# Side-chain substitutions in a minibinder against Vsr

The target was the DNA mismatch endonuclease Vsr from Pseudoalteromonas.

Target sequence: MDVHDRKTRSKNMRAIRSKSTKLETSVKKVLETLSLKMVEHPKNIPGNPDYFVSSLNIAIFCHGCFWHAHECSLFKLPETQREFWAKKLRENTVRDLKAIRLLSFSEIRVLIIWECAIKGKEKLPAPLLPVLLSTWINGKYQIGIINSKGLANYNAPDEVICQTTKLLNTLR

Starting binder: MEEERELTPEEREELARRIAEKLGKLKSKLKKKDRDQFEITMTPNATIYRMKGKASTETFIAVVRAGQEVFDQ

The predicted pose of the binder on its target:
């Protein structure tokens, strides 16, 4: 049975600190193809989205699957230092919940794109991401989720809040 | 000033029925091997397009576009 060491923790901390620049770059390219002007990492939007499109009142989040504890093949709660990681990931999930509530109250449309949509063996075929992005952006749904499974559209935050709250309960 | 309102239960039910009719027509045109390779969940409050198995990219795009055509009216 392996004991925790500094090397393993250090590698995991680096992975958590990095956002996927490939996912962000892919999203930015689609926004540019749609001729949508965006603000990158705006300071005054709840939840610190990666992009904000003021003309459509859209906040876009590019979520790393490990850092946001996404239920997919790219995430597994580490067995070593389990309490530390569970606490860190619960804190991130609480922030995600707060952002969804605040943005929805402000009538800002929210799109969440998960890293697994473009990374890993279950990733979407490459031509789908631009299509799913443009489909949601051009629609009128309040919330969109793009992951390795496809596109989920919601008229209200309730189901996403419920799903995210269930996630909290699994992160001891 | 634009007026947007929540759909009534009757309006949501009619939308769900229209979506089901269009999806049934689309599915009837799919090759047999493709019919179980995607899933669409539609309720008054959600529309979820899920790729299952080895569905072709073209088929999945067509399904997503058909669903959006009905809802965007």
């Amino acid at each position: 049975m392996d004991v925790h060491d500094r090397k393993t923790r250090s590698k995991n901390m680096r992975a958590i600190r990095s956002k996927s620049t490939k996912l962000e770059t892919s999203v930015k390219k689609v926004l540019e193809t749609l001729s949508l002007k965006m603000v990158e990492h705006p300071k005054n939007i709840p939840g610190n989205p990666d992009y904000f499109v003021s003309s459509l009142n859209i906040a876009i989040f590019c979520h790393g699957c490990f850092w946001h504890a996404h239920e997919c093949s790219l995430f597994k709660l580490p067995e070593t230092q389990r309490e530390f990681w569970a606490k860190k990931l619960r804190e991130n999930t609480v922030r995600d919940l707060k952002a969804i509530r605040l943005l929805s109250f402000s009538e800002i449309r929210v799109l969440i794109i998960w890293e697994c949509a473009i990374k890993g063996k279950e990733k979407l075929p490459a031509p789908l991401l631009p299509v799913l992005l443009s489909t949601w952006i051009n629609g009128k749904y309040q919330i969109g989720i793009i992951n390795s499974k496809g596109l989920a559209n919601y008229n209200a935050p309730d189901e996403v809040i419920c799903q995210t709250t269930k996630l909290l309960n699994t992160l001891r | 000033m634009e007026e947007e309102r929540e759909l009534t239960p009757e309006e949501r039910e009619e939308l769900a029925r229209r979506i089901a009719e269009k999806l049934g027509k689309l599915k009837s045109k799919l090759k047999k091997k493709d019919r179980d390779q995607f899933e669409i969940t539609m309720t008054p409050n959600a529309t979820i397009y899920r790729m299952k198995g080895k569905a072709s990219t073209e088929t999945f795009i067509a399904v997503v576009r058909a669903g959006q055509e009905v809802f965007d009216q």

All structures and binding outcomes described here were predicted by computation, and none was measured.

## 1. Position 48

Ile48→Leu, in the binder's second strand, was predicted to diminish binding. Isoleucine had rested against target Ala152 and Tyr154, whereas leucine reached only Ala152. Moving the side-chain branch away from the backbone probably spoiled the fit. The starting design remained the parent.

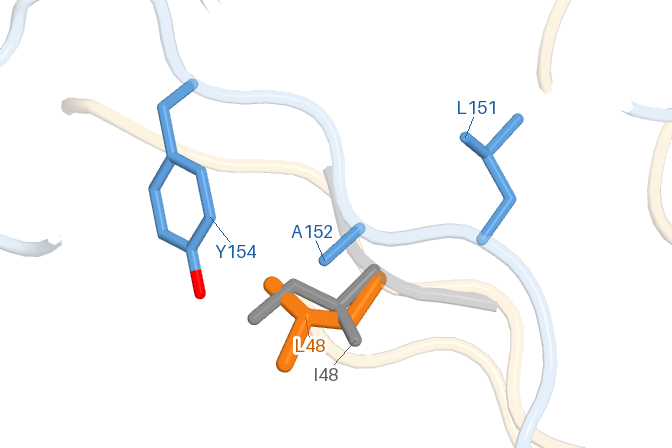
Ile48→Leu beside target Leu151, Ala152 and Tyr154, with the old side chain gray, the new one orange and target residues blue. These views use one predicted model apiece and draw its polar contacts as dashes; some don't hold up in repeat predictions, and the text doesn't count them.

## 2. Positions 45 and 48

Asn45→Tyr with Ile48→Tyr was predicted to be severely damaging. The parent's loop residue Asn45 had shared a backbone hydrogen bond with target Asn155, but this candidate could not be placed reliably. Either bulky ring might have crowded the interface.

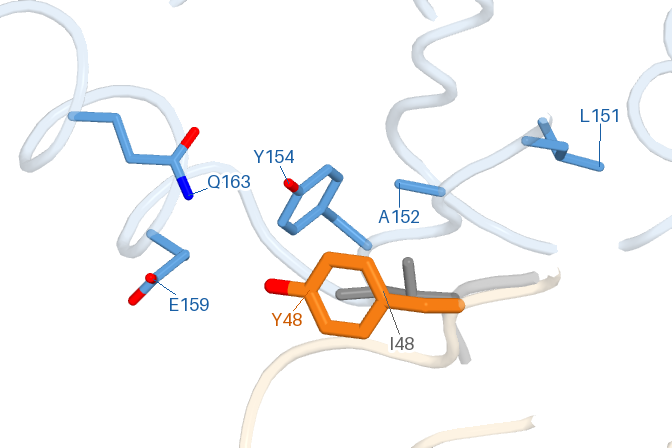
Ile48→Tyr near target Leu151, Ala152 and Tyr154.

## 3. Positions 47 and 50

Thr47→Ile with Arg50→Lys, both in the second strand, was predicted to be tolerated but brought no gain. Isoleucine traded a hydrogen bond to target Tyr141 for nonpolar contact and kept the backbone bonds to Asn153. Lysine, like arginine, only grazed target Lys149. The parent stayed.

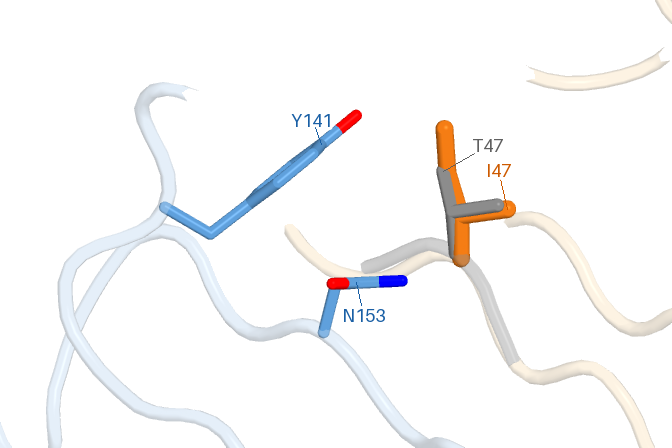
Thr47→Ile beside target Tyr141 and Asn153.

## 4. Positions 49 and 50

Tyr49→Val with Arg50→Glu was computed to be unfavorable. Valine preserved the backbone pairing with target Leu151, and glutamate drew closer to the oppositely charged Lys149. These contacts did not explain the decline, though losing the aromatic ring may have mattered.

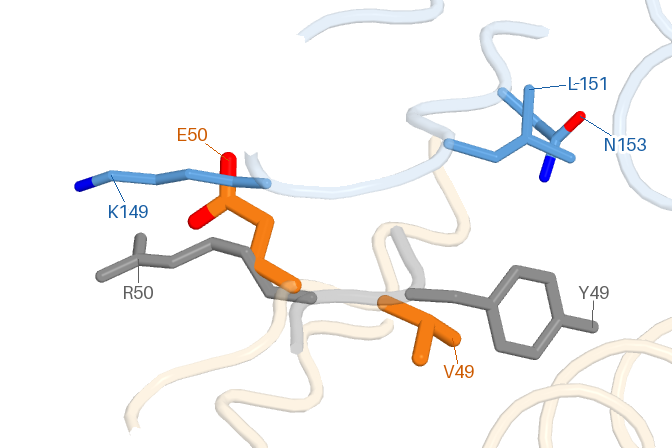
Tyr49→Val and Arg50→Glu with target Lys149, Leu151 and Asn153.

## 5. Positions 49 and 51

The candidate carrying Tyr49→Phe and Met51→Gln was expected to be a weaker binder. Both strand positions kept their backbone bonds, but glutamine lost methionine's contacts with target Pro125 and Leu128, and binder Ile61 also left Leu128. A polar amide plausibly suited this hydrophobic patch poorly, although the missing tyrosine hydroxyl could have contributed.

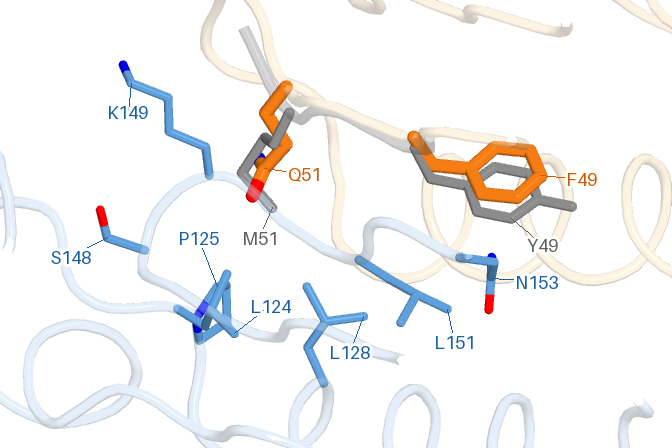
Tyr49→Phe and Met51→Gln with target Pro125, Leu128, Lys149 and Leu151.

## 6. Position 61

Ile61→Leu, in the binder's third helix, was predicted to be harmful. Isoleucine had touched target Leu128 and Val131, while leucine touched only Val131. As the two are equal in size, leucine's shape was the likely difficulty.

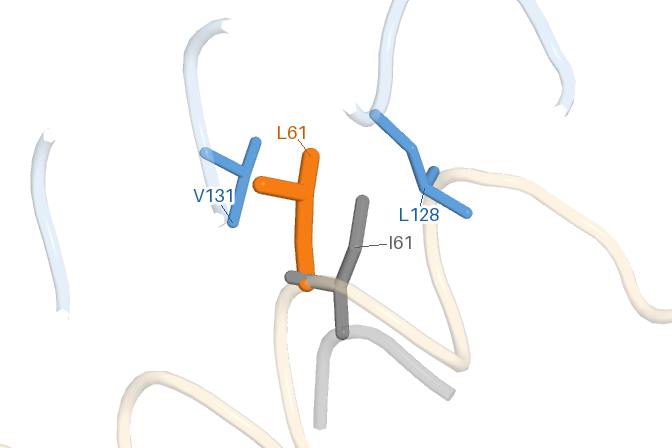
Ile61→Leu beside target Leu128 and Val131.

## 7. Position 47

Thr47→Ile alone was predicted to be harmless, and the parent was retained. Contact with the target's Tyr141 again replaced the hydrogen bond, and the backbone bonds to Asn153 held. Threonine's hydroxyl appeared dispensable when another β-branched residue took its place.

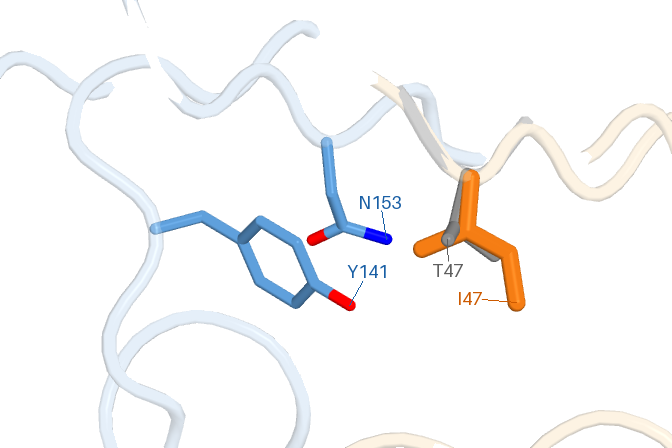
Thr47→Ile alone, with target Tyr141 and Asn153.

## 8. Positions 45 and 61

Asn45→Ser with Ile61→Ala was computed to be neutral and was not adopted. Serine maintained the backbone bond to target Asn155. Alanine kept Val131 and lost Leu128, while binder Arg65 moved against Val131, perhaps compensating. Losing the contact between position 61 and Leu128 was therefore not always costly.

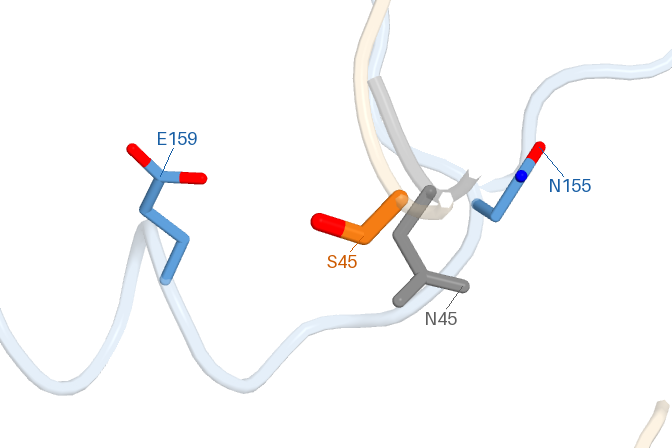
Asn45→Ser near target Asn155 and Glu159.

## 9. Position 71

Phe71→Tyr, near the end of the third helix, was predicted to boost binding. Phenylalanine had only skimmed target Tyr141, but tyrosine lay against Lys140, Tyr141 and Asn155. Elsewhere, binder Thr43 gained a hydrogen bond to target Glu159, Gln68 met Tyr141 and Asp72 met Gly139, while Val64 left Thr135. The benefit may have come from this wider resettling. The candidate became the parent.

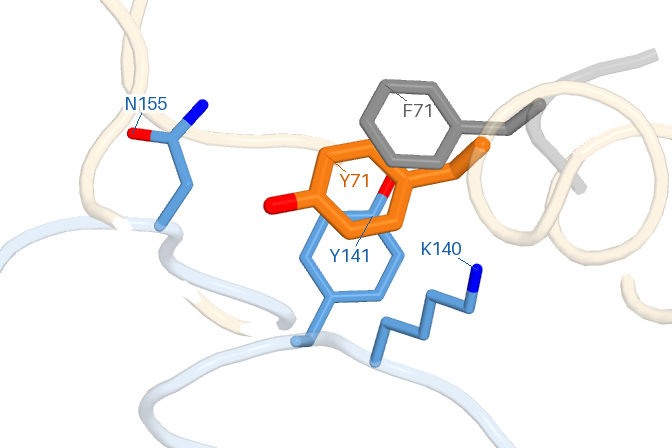
Phe71→Tyr among target Lys140, Tyr141 and Asn155.

## 10. Positions 27 and 38

Lys27→Leu in the first helix, together with Phe38→Ile in the first strand, was predicted to be advantageous. Neither position contacted the target consistently before or after, and binder Thr47 lost its hydrogen bond to Tyr141. The interface offered no explanation, though the binder's own fold may have benefited. Both substitutions were carried forward.

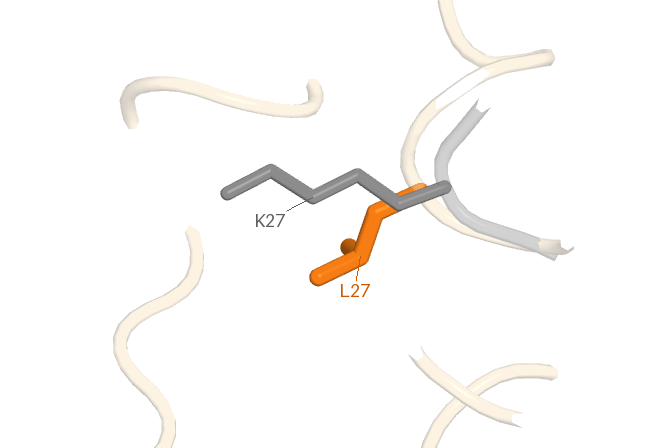
Lys27→Leu, with no target residue near enough to be drawn.

## 11. Positions 49 and 50

Tyr49→Pro with Arg50→Gln was expected to give a far weaker binder. In the parent, Tyr49 paired with the backbone of target Leu151 and Arg50 lay along Lys149, but no dependable binding arrangement emerged for this candidate. Proline lacks an amide hydrogen and probably disrupted the strand pairing, although it was not tested alone.

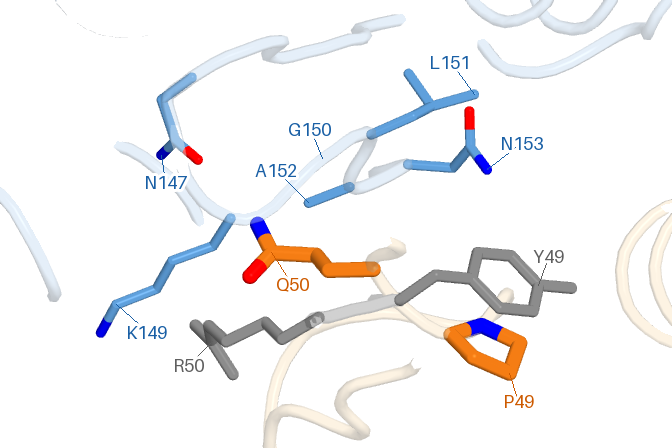
Tyr49→Pro and Arg50→Gln beside the target segment from Lys149 to Asn153.

## 12. Position 72

Asp72→Asn, at the tip of the third helix, was predicted to be tolerated without improving on the parent, which was kept. Both residues touched target Gly139 and hydrogen-bonded with Lys140, suggesting that the negative charge was unnecessary.

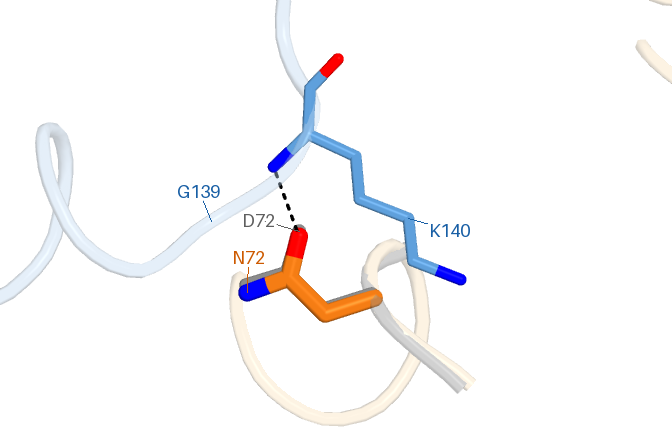
Asp72→Asn beside target Gly139 and Lys140.

## 13. Positions 49 and 68

Tyr49→Glu with Gln68→Lys was computed to be highly unfavorable. The binder adopted a different orientation, and position 49 lost its pairing with target Leu151. In the third helix, glutamine had contacted target Thr135 and Tyr141 and hydrogen-bonded to Asn153, whereas lysine merely brushed Asn138. Either new charge may have been hard to accommodate on this largely uncharged surface.

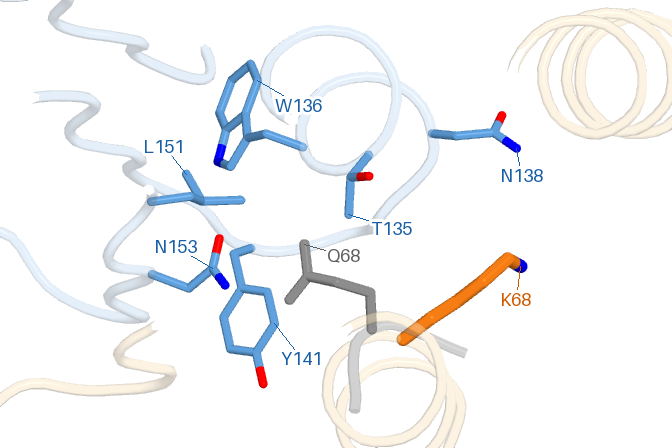
Gln68→Lys near target Thr135, Asn138, Tyr141 and Asn153.

## 14. Positions 57 and 71

Thr57→Ile with Tyr71→Phe, both in the third helix, was predicted to be helpful. Threonine had touched only target Leu128, and isoleucine added Pro125 and Pro127. The restored phenylalanine kept tyrosine's contacts, so these did not require the hydroxyl. Binder Gln68 exchanged its hydrogen bond to target Asn153 for one to the Thr135 backbone, and Thr47 lost a bond to Asn153 while remaining paired with it. Fuller coverage of the hydrophobic patch was a plausible cause of the gain, though neither substitution was isolated. This candidate became the parent.

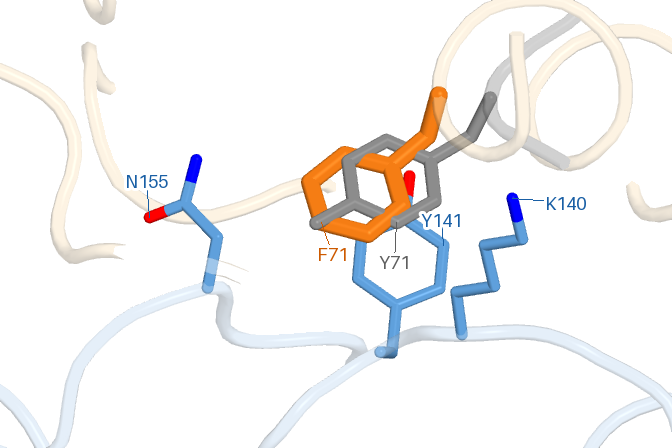
Tyr71→Phe among target Lys140, Tyr141 and Asn155.

## 15. Positions 28 and 47

Ser28→Glu with Thr47→Asn was predicted to diminish binding sharply. Position 28, in the first helix, stayed clear of the target. Asparagine added hydrogen bonds to target Tyr141 and Asn153, and binder Pro44 and Ile48 gained contacts with Asn155 and Tyr154, respectively. However, binder Thr43 lost Glu159, and Gln68 lost its bond to Thr135. This exchange hardly explained so large a decline, and asparagine's low strand propensity or an effect of glutamate on the fold may have contributed.

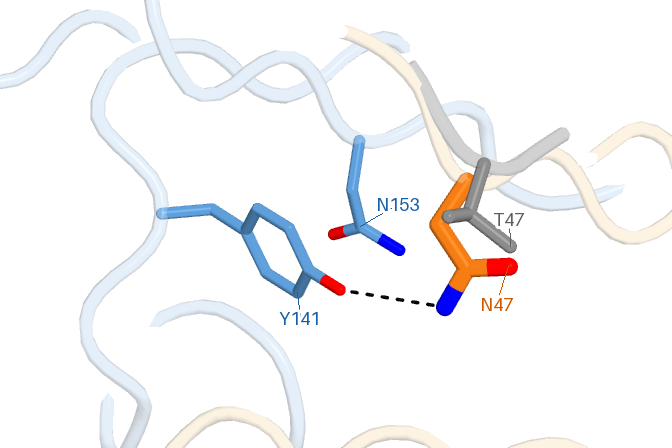
Thr47→Asn beside target Tyr141 and Asn153.

## What the predictions favored

Candidate 14 was the best design, differing from the start by Lys27→Leu, Phe38→Ile and Thr57→Ile. It was expected to be a much stronger binder, and its interface was modelled with confidence.

Final binder: MEEERELTPEEREELARRIAEKLGKLLSKLKKKDRDQIEITMTPNATIYRMKGKASIETFIAVVRAGQEVFDQ

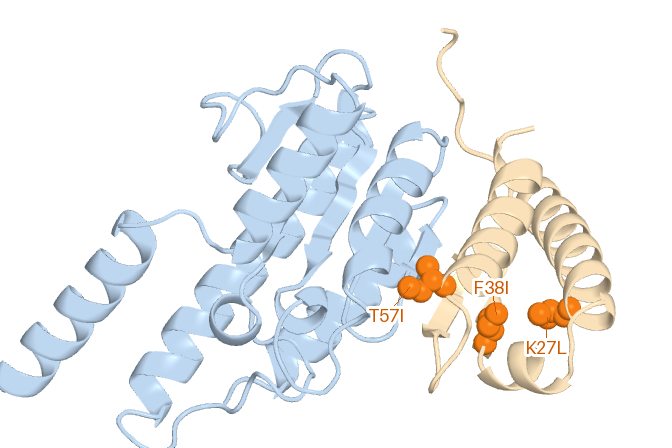
The final complex, with the target pale blue, the binder pale orange and side chains that differ from the start as orange spheres.

The predictions favored a binder strand whose backbone at positions 45, 47, 49 and 51 paired with target Asn155, Asn153, Leu151 and Lys149. Along it, they preferred isoleucine at 48, β-branched threonine or isoleucine at 47, and tyrosine at 49, although every replacement of that tyrosine came with another substitution.

They also favored hydrophobic side chains at binder Met51, Ile57, Phe60 and Ile61 over the target patch running from Pro125 to Leu132. Farther along the helix, they supported glutamine at 68 against target Thr135 and Tyr141, an aromatic ring at 71, and aspartate or asparagine at 72 beside Lys140. Away from the interface, Leu27 and Ile38 were favored as a pair.

The clearest choices to avoid were leucine at 48 or 61, each computed to be unfavorable alone. On the less direct evidence of paired substitutions, the predictions also argued against tyrosine at 45 or 48, asparagine at 47, proline or glutamate at 49, glutamine at 51 and lysine at 68.